The target was a carbonic anhydrase from Hyellaceae.

Target sequence: MKNFIPFQNAQTNNDASFYSPGKSPVIQPTASVHPLAVVTGNVHLGKRVTVAPAASIRGYEGQPVWVGNDVKIQDCVVLHALDAYYHQEFVEETLVEVAGEFYGAYIDDRVSLTHQCQVHGPASIGADTFVGMQSLIFKAIVGKNCIIEPKALIMGVEIGDGRYVPAGALITTQAAANQLPFVNYSDHFTSLSRSVAKADNESATVYPKEIQQRLRIA

Starting minibinder: GSEEARKKHQGAFSPEDRKKVIKASEQIIKVAESLPGDDERDKKLQKVKDLLKEFEDADDDEEAFRIQMELLEAAEDLLEDIQEYQASQ

Modelled complex:
């Protein structure tokens, strides 16, 4: 008679297990990792990366997690490669390709992963993208210069550069991903033009009245 | 970086927002043209002018966004030069 057996030592000893993810992390000396953050396995943290309390970053043998330079990882963020052994098979669908190299998850330079967002591999996020609080990115390629508002689900899609993902959006079809609007910077241009047209302290047009009083120089 | 982009953006881009970008860029150009000639500033000014023309001619929103990002960087670079000149007066 065969009992339903959960896990054997062989599964827990494989480098793809949740408890034994393989290699030790490589962390650049200028990165700041909070003592209450957990960084395990095949993980690279670039220069000036910050990792806040309770964040969990995990890579596996064959599924490396790459975090580029100047990335900010806020409280309770989860960044995991997909553990290929979890399905008891190695599949190419656990990886993303970036510049001819393969990763379990790839976070490019100057990305912000904000409070409680989750990135599960296979996934890549292009440079300068902002990921809003509690958003989930899974089996997805996100371009550069995107703004992802809070509580979005991005799953099984490729999002192009410069796309705006509204708060609470469900982006689970490629058609929805392709129809996303582009990010709007028009009011910032107006602010620049006002700054140029006026000398001195016209920065008052940038700050609310209460903030201006707290920052008043004269 | 992404934190600065988060602070600068105003949600989704719409066709009406193109007019705002064009108008603001034209104002920056006008101010720069009112200043005495300077070799470095004139190069930055010409870059803003060229990118604005490309932005005005863009065929679709993806092309417009790409040019907008280049134009923003060029405009900020020119702004820095203008402010440095004004502070020296």
């Amino acid at each position: 008679m065969k009992n339903f057996i959960p896990f054997q030592n062989a599964q827990t000893n494989n480098d793809a297990s949740f408890y034994s993810p393989g290699k030790s992390p490589v962390i650049q000396p200028t990165a700041s990792v909070h003592p209450l953050a957990v960084v395990t396995g095949n993980v690279h943290l670039g220069k000036r990366v910050t990792v806040a309390p309770a964040a969990s970053i995990r890579g596996y043998e064959g599924q490396p997690v790459w975090v580029g330079n100047d990335v900010k990882i806020q409280d309770c963020v989860v960044l995991h490669a997909l553990d290929a052994y979890y399905h008891q098979e190695f599949v190419e669908e656990t990886l993303v390709e970036v510049a001819g190299e393969f990763y379990g998850a790839y976070i490019d330079d100057r990305v912000s992963l904000t409070h409680q967002c989750q990135v599960h591999g296979p996934a890549s996020i292009g440079a300068d993208t902002f990921v809003g609080m509690q958003s989930l990115i899974f089996k997805a390629i996100v371009g550069k210069n995107c703004i992802i508002e809070p509580k979005a689900l991005i799953m099984g899609v490729e999002i192009g550069d410069g796309r705006y993902v509204p708060a609470g959006a469900l982006i689970t079809t490629q058609a929805a991903a392709n129809q996303l609007p582009f990010v709007n910077y028009s009011d910032h241009f107006t602010s620049l033009s006002r700054s140029v047209a006026k000398a001195d302290n016209e920065s008052a047009t940038v700050y609310p009245k209460e903030i201006q009083q707290r920052l008043r120089i004269a | 970086g992404s934190e600065e982009a988060r602070k600068k953006h105003q949600g989704a881009f719409s066709p009406e927002d193109r007019k705002k970008v064009i108008k603001a860029s034209e104002q920056i150009i006008k101010v720069a043209e009112s200043l005495p000639g300077d070799d470095e500033r004139d190069k930055k000014l010409q870059k803003v002018k060229d990118l604005l023309k490309e932005f005005e001619d863009a065929d679709d929103d993806e092309e417009a966004f790409r040019i907008q990002m280049e134009l923003l960087e060029a405009a900020e670079d020119l702004l820095e030069d203008i402010q440095e000149y004004q502070a020296s007066q």

Every structure and every effect on binding described here was predicted by computation, not measured.

The first trial combined K43A and E62D and scored far below the starting design, which remained the working design. Binder position 43, in helix 3, had no steady target contact with either side chain. In helix 4, the shorter Asp62 still rested against target Phe182, while the binder's Ser2 and Glu3 lost contacts. These distant losses did not reveal which swap was responsible.

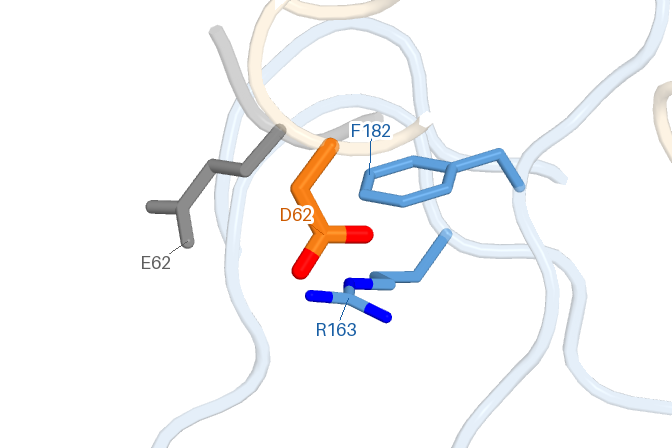
E62D beside target Arg163 and Phe182, with the old side chain gray, the new one orange and target residues blue. Only one of the repeated predictions is pictured each time, with dashes for its possible hydrogen bonds; the text follows the consensus of the predictions, so the two can differ.

Q10I, in helix 1, scored below the working design. The binder's Gln10 had hydrogen-bonded to the backbone of target Asn184, Ser186 and Asp187, whereas Ile10 made no lasting contact. A branched hydrocarbon side chain cannot form hydrogen bonds and probably suited this polar stretch poorly.

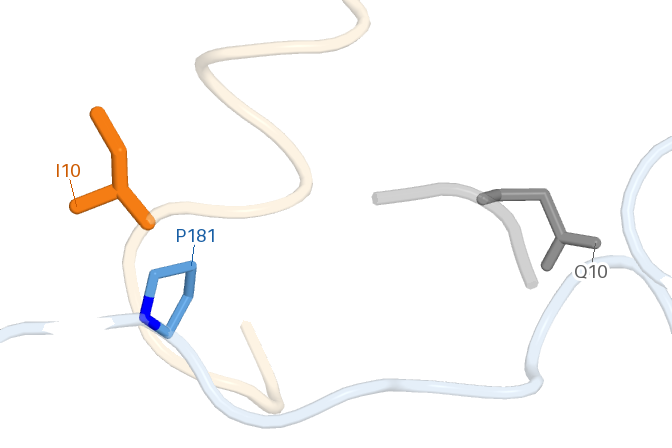
Q10I near target Pro181, with the old binder overlaid on the new pose.

With H9T and Q68I together, the design fell far below the working design and could not be placed reliably on the target. In helix 1, His9 had lain against target Ile147, Tyr164, Val183 and Tyr185. In helix 4, Gln68 had touched Tyr185 and Phe189 and hydrogen-bonded to the Tyr185 backbone. Losing the broad ring, the amide or both may have unseated the binder.

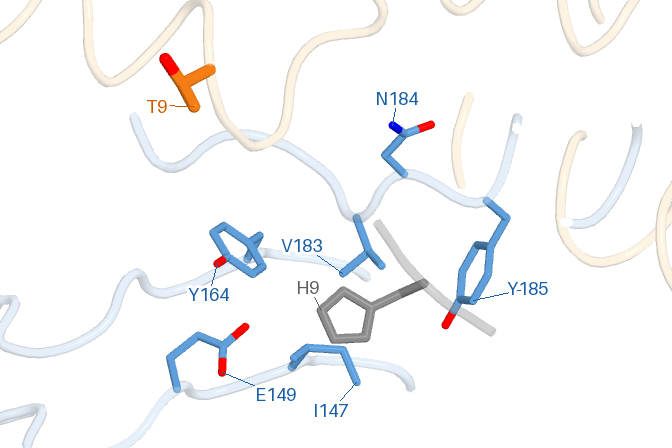
H9T among target Ile147, Tyr164, Val183 and Tyr185, with the variant overlaid on the earlier pose.

Pairing Q10V with M69E also scored far below the working design. Like isoleucine, valine gave up the hydrogen bonds of binder position 10, and it only grazed the target. Glu69, in helix 4, kept methionine's contact with target Tyr185 and added hydrogen bonds to it and Asn145. These new bonds were evidently not enough, though neither swap was tested alone.

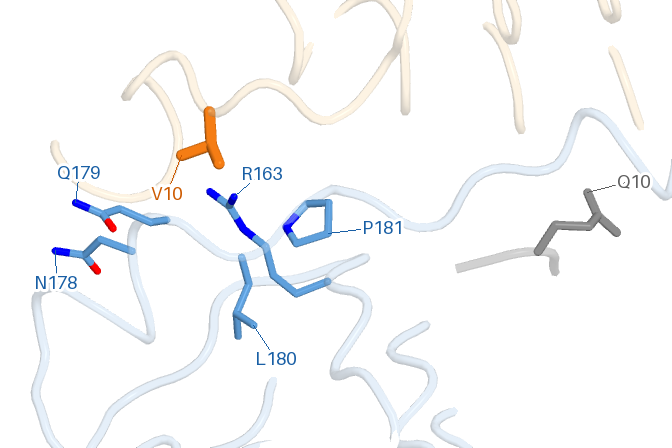
Q10V near target Arg163 and Asn178, with the old binder overlaid on the new pose.

The fifth trial, K8L with E62D, came in far below the working design. Lys8, in helix 1, had rested on target Tyr185 and His188, but leucine merely brushed Asn184. The binder's Asp62 nearly lost touch with Phe182. Both replacements were shorter, so lost reach was a plausible cause.

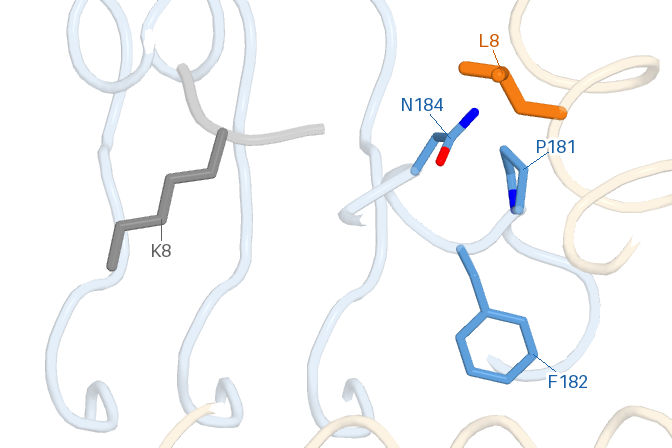
K8L near target Pro181, Phe182 and Asn184, with the old binder overlaid on the new pose.

A24L alone put the design far below the working design, leaving no dependable binding pose. Ala24, in helix 2, had sat against Phe189 on the target's helix. The close fit there probably left room for a methyl group but not for leucine.

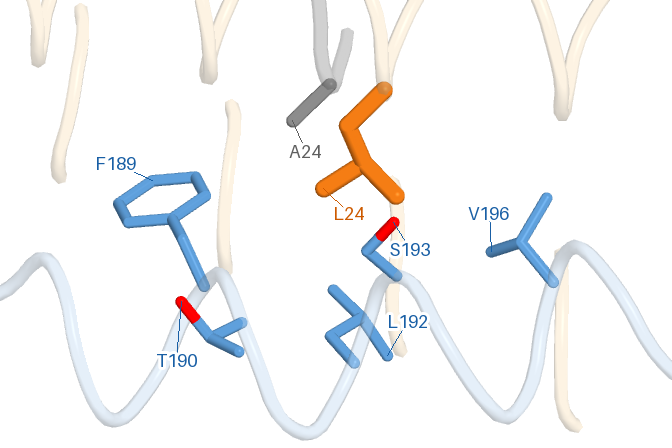
A24L facing target Phe189, Thr190, Leu192 and Ser193.

K8E and Q68N together scored far below the working design. The binder's Glu8 lost the packing that lysine had made and brought a negative charge near target Asp187, which may have repelled it. Asn68 still touched Phe189 but, being one carbon shorter than glutamine, appeared unable to reach Tyr185.

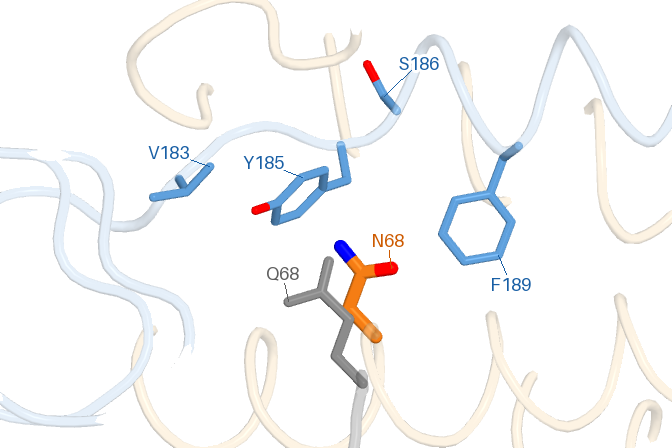
Q68N beside target Val183, Tyr185, Ser186 and Phe189.

The combination of K19Q and L79V scored above the working design and replaced it. Binder position 19, in helix 2, had no stable target contact before or after. Val79, in helix 4, kept leucine's hydrophobic contacts with target Leu192 and Val196. Nearby, the binder's Gln86 gained a hydrogen bond to the Val196 backbone, although Gln10 and Gln68 each lost one elsewhere. The smaller valine may have let the helices settle together, but its effect was not separated from that of K19Q.

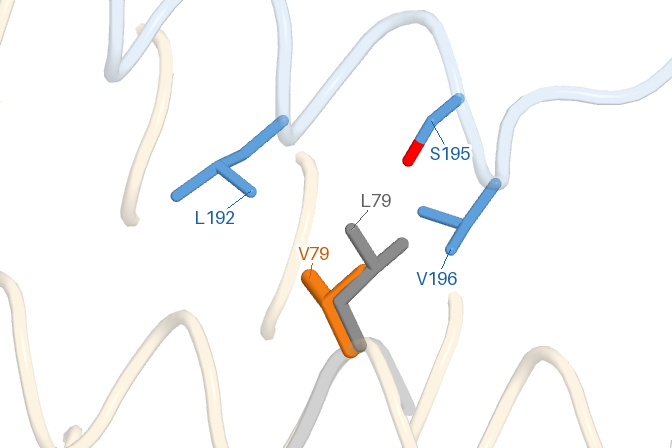
L79V against target Leu192, Ser195 and Val196.

G11S with D61E scored below the new working design, and the binder shifted. Gly11, at the end of helix 1, had formed a backbone hydrogen bond with target Asn184 that serine did not keep, perhaps because it required glycine's flexibility. In helix 4, Glu61 only skimmed Phe182, against which aspartate had packed.

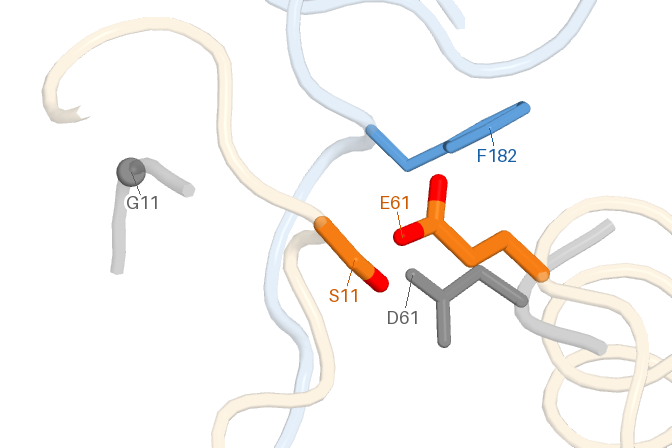
G11S and D61E near target Phe182, with the old binder overlaid on the new pose.

G1S lifted the design above the working design and was carried forward. Both glycine and serine at the binder's N-terminus made only marginal contact with target Arg110 and Asp128, and the binder's Ala5 lost its contact with Tyr185. The contacts did not explain the gain.

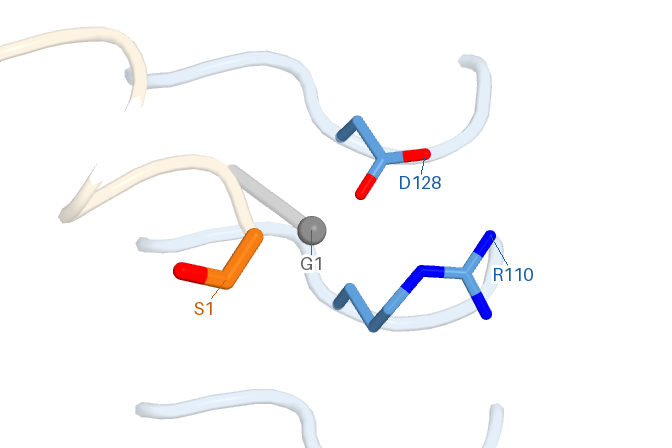
G1S near target Arg110 and Asp128.

When K8L was paired with A12K, the result was far below the working design. The binder's Leu8 again left target Tyr185 and His188. Ala12, in the loop after helix 1, had nestled against Tyr164 and Pro181, a site that may have been too tight for a long, charged lysine. Both new residues only brushed Asn184.

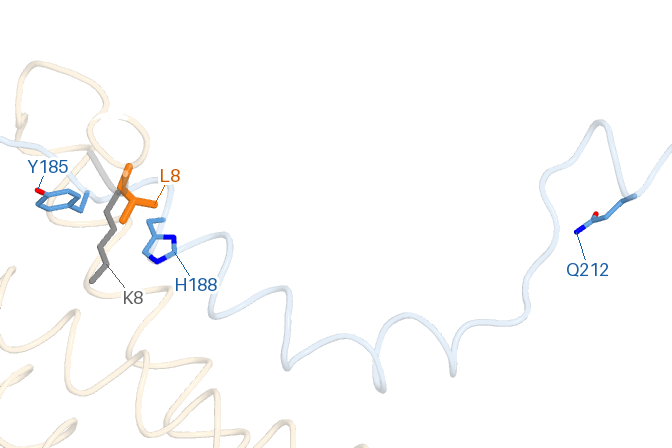
K8L near target Tyr185, His188 and Gln212.

Q83M, in helix 4, scored about level with the working design and was not kept. The binder exchanged a hydrogen bond to target Ser195 for hydrophobic contact with Val196, which suggested that this edge of the interface tolerated either chemistry.

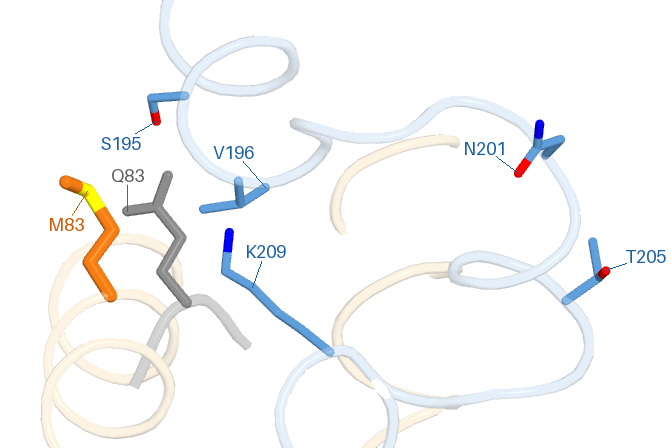
Q83M near target Ser195 and Val196.

F65N and M69I, one turn apart in helix 4, together scored above the working design and were adopted. Phe65 had covered target Asn145, Gly162, Phe182 and Val183; asparagine kept Phe182 and hydrogen-bonded to the Asp161 backbone. Position 69 moved from Tyr185 to Lys144, Asn145 and Asp161. As the binder shifted, its Ser2 lost hydrogen bonds, while its Lys8 gained a backbone hydrogen bond to Asn184 and a salt bridge to Asp187. The benefit probably came from this new seating and could not be assigned to either swap.

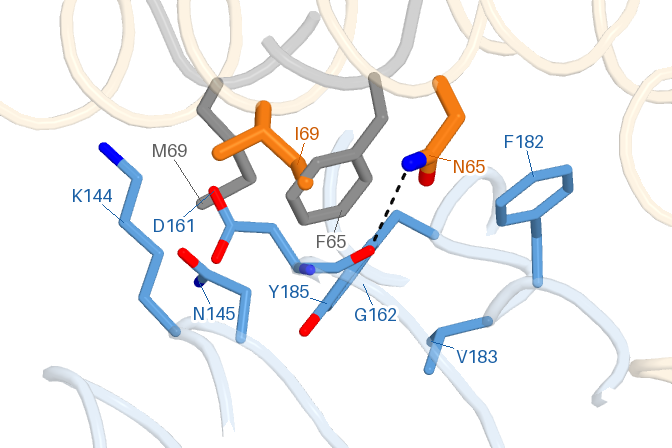
F65N and M69I among target Lys144, Asn145, Asp161, Phe182 and Tyr185.

A5S with K20G dropped far below this working design. Binder position 5, in helix 1, was only loosely in contact either way. Lys20, in helix 2, had packed against target Ser186 and formed a salt bridge with Asp187. Glycine could do neither and may also have loosened the helix. The binder moved, and its Lys8 lost its own bridge to Asp187.

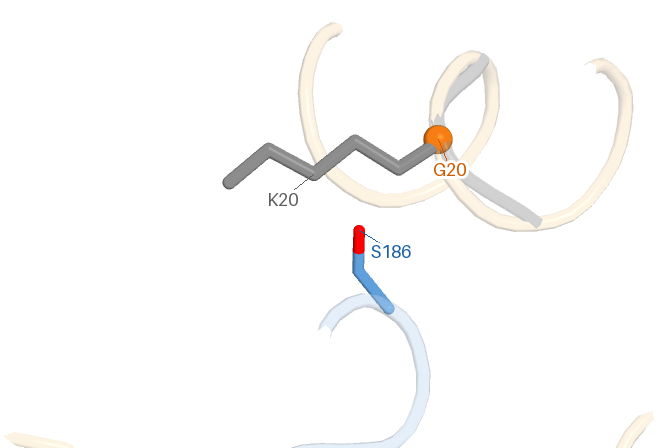
K20G near target Ser186, with the old binder overlaid on the new pose.

K8F, combined with the reversion I69M, scored far below the working design. The binder's uncharged Phe8 lost the salt bridge to target Asp187 and the hydrogen bond to Asn184. Met69 kept Asn145 and reached Gly162 but let go of Lys144 and Asp161. The pose shifted, and the binder's His9 also left Asn184, so the pair seemed to undo much of the new seating.

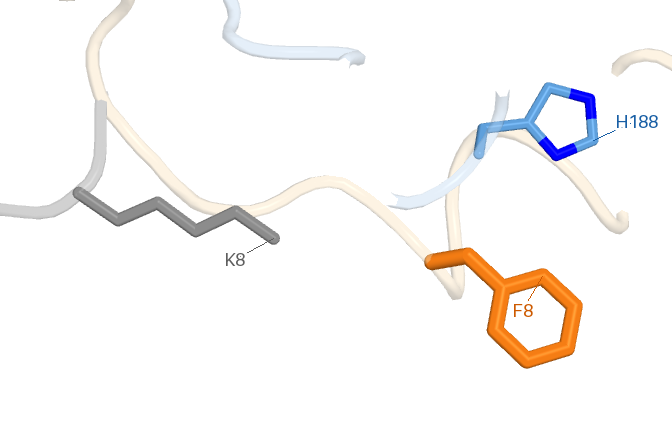
K8F near target His188, with the old binder overlaid on the new pose.

The best design overall was that of the thirteenth trial, carrying G1S, K19Q, F65N, M69I and L79V. It scored far above the starting design and had a confidently predicted interface.

Final sequence: SSEEARKKHQGAFSPEDRQKVIKASEQIIKVAESLPGDDERDKKLQKVKDLLKEFEDADDDEEANRIQIELLEAAEDLVEDIQEYQASQ

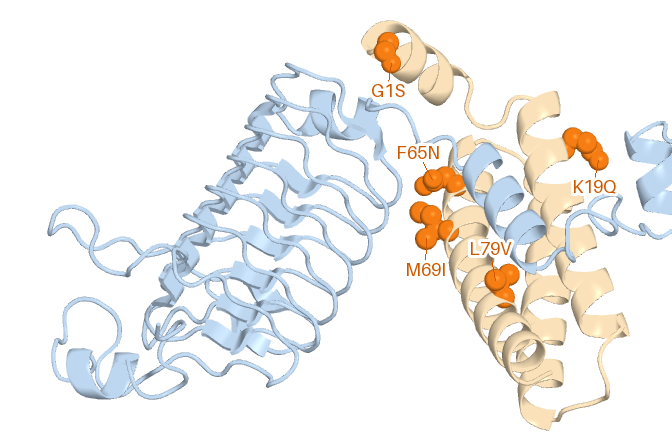
The whole final complex, with the target pale blue, the binder pale orange and side chains that differ from the start as orange spheres.

Against this target, the predictions favored a binder that followed the loop and helix from Phe182 to Val196. Along the helix, they favored compact hydrophobic residues: the binder's Val21, Ala24, Leu71 and Leu72 around target Phe189, and its Ile28, Val31, Val79 and Ile82 along Leu192 and Val196. The polar stretch from target Asn184 to Asp187 was best met by hydrogen bonds from His9 and Asp17 and positive charges from Lys8 and Lys20. The binder's Asn65 and Ile69 worked as a pair against the loops bearing Lys144 and Asp161, while position 83 accepted either glutamine or methionine.

The clearest things to avoid were bulk at binder position 24 and, in the starting pose, a branched hydrophobic residue at position 10. The predictions also disfavored every design that replaced Lys8, Lys20, Glu62 or Gln68, although each of those carried a second swap that may have shared the cost.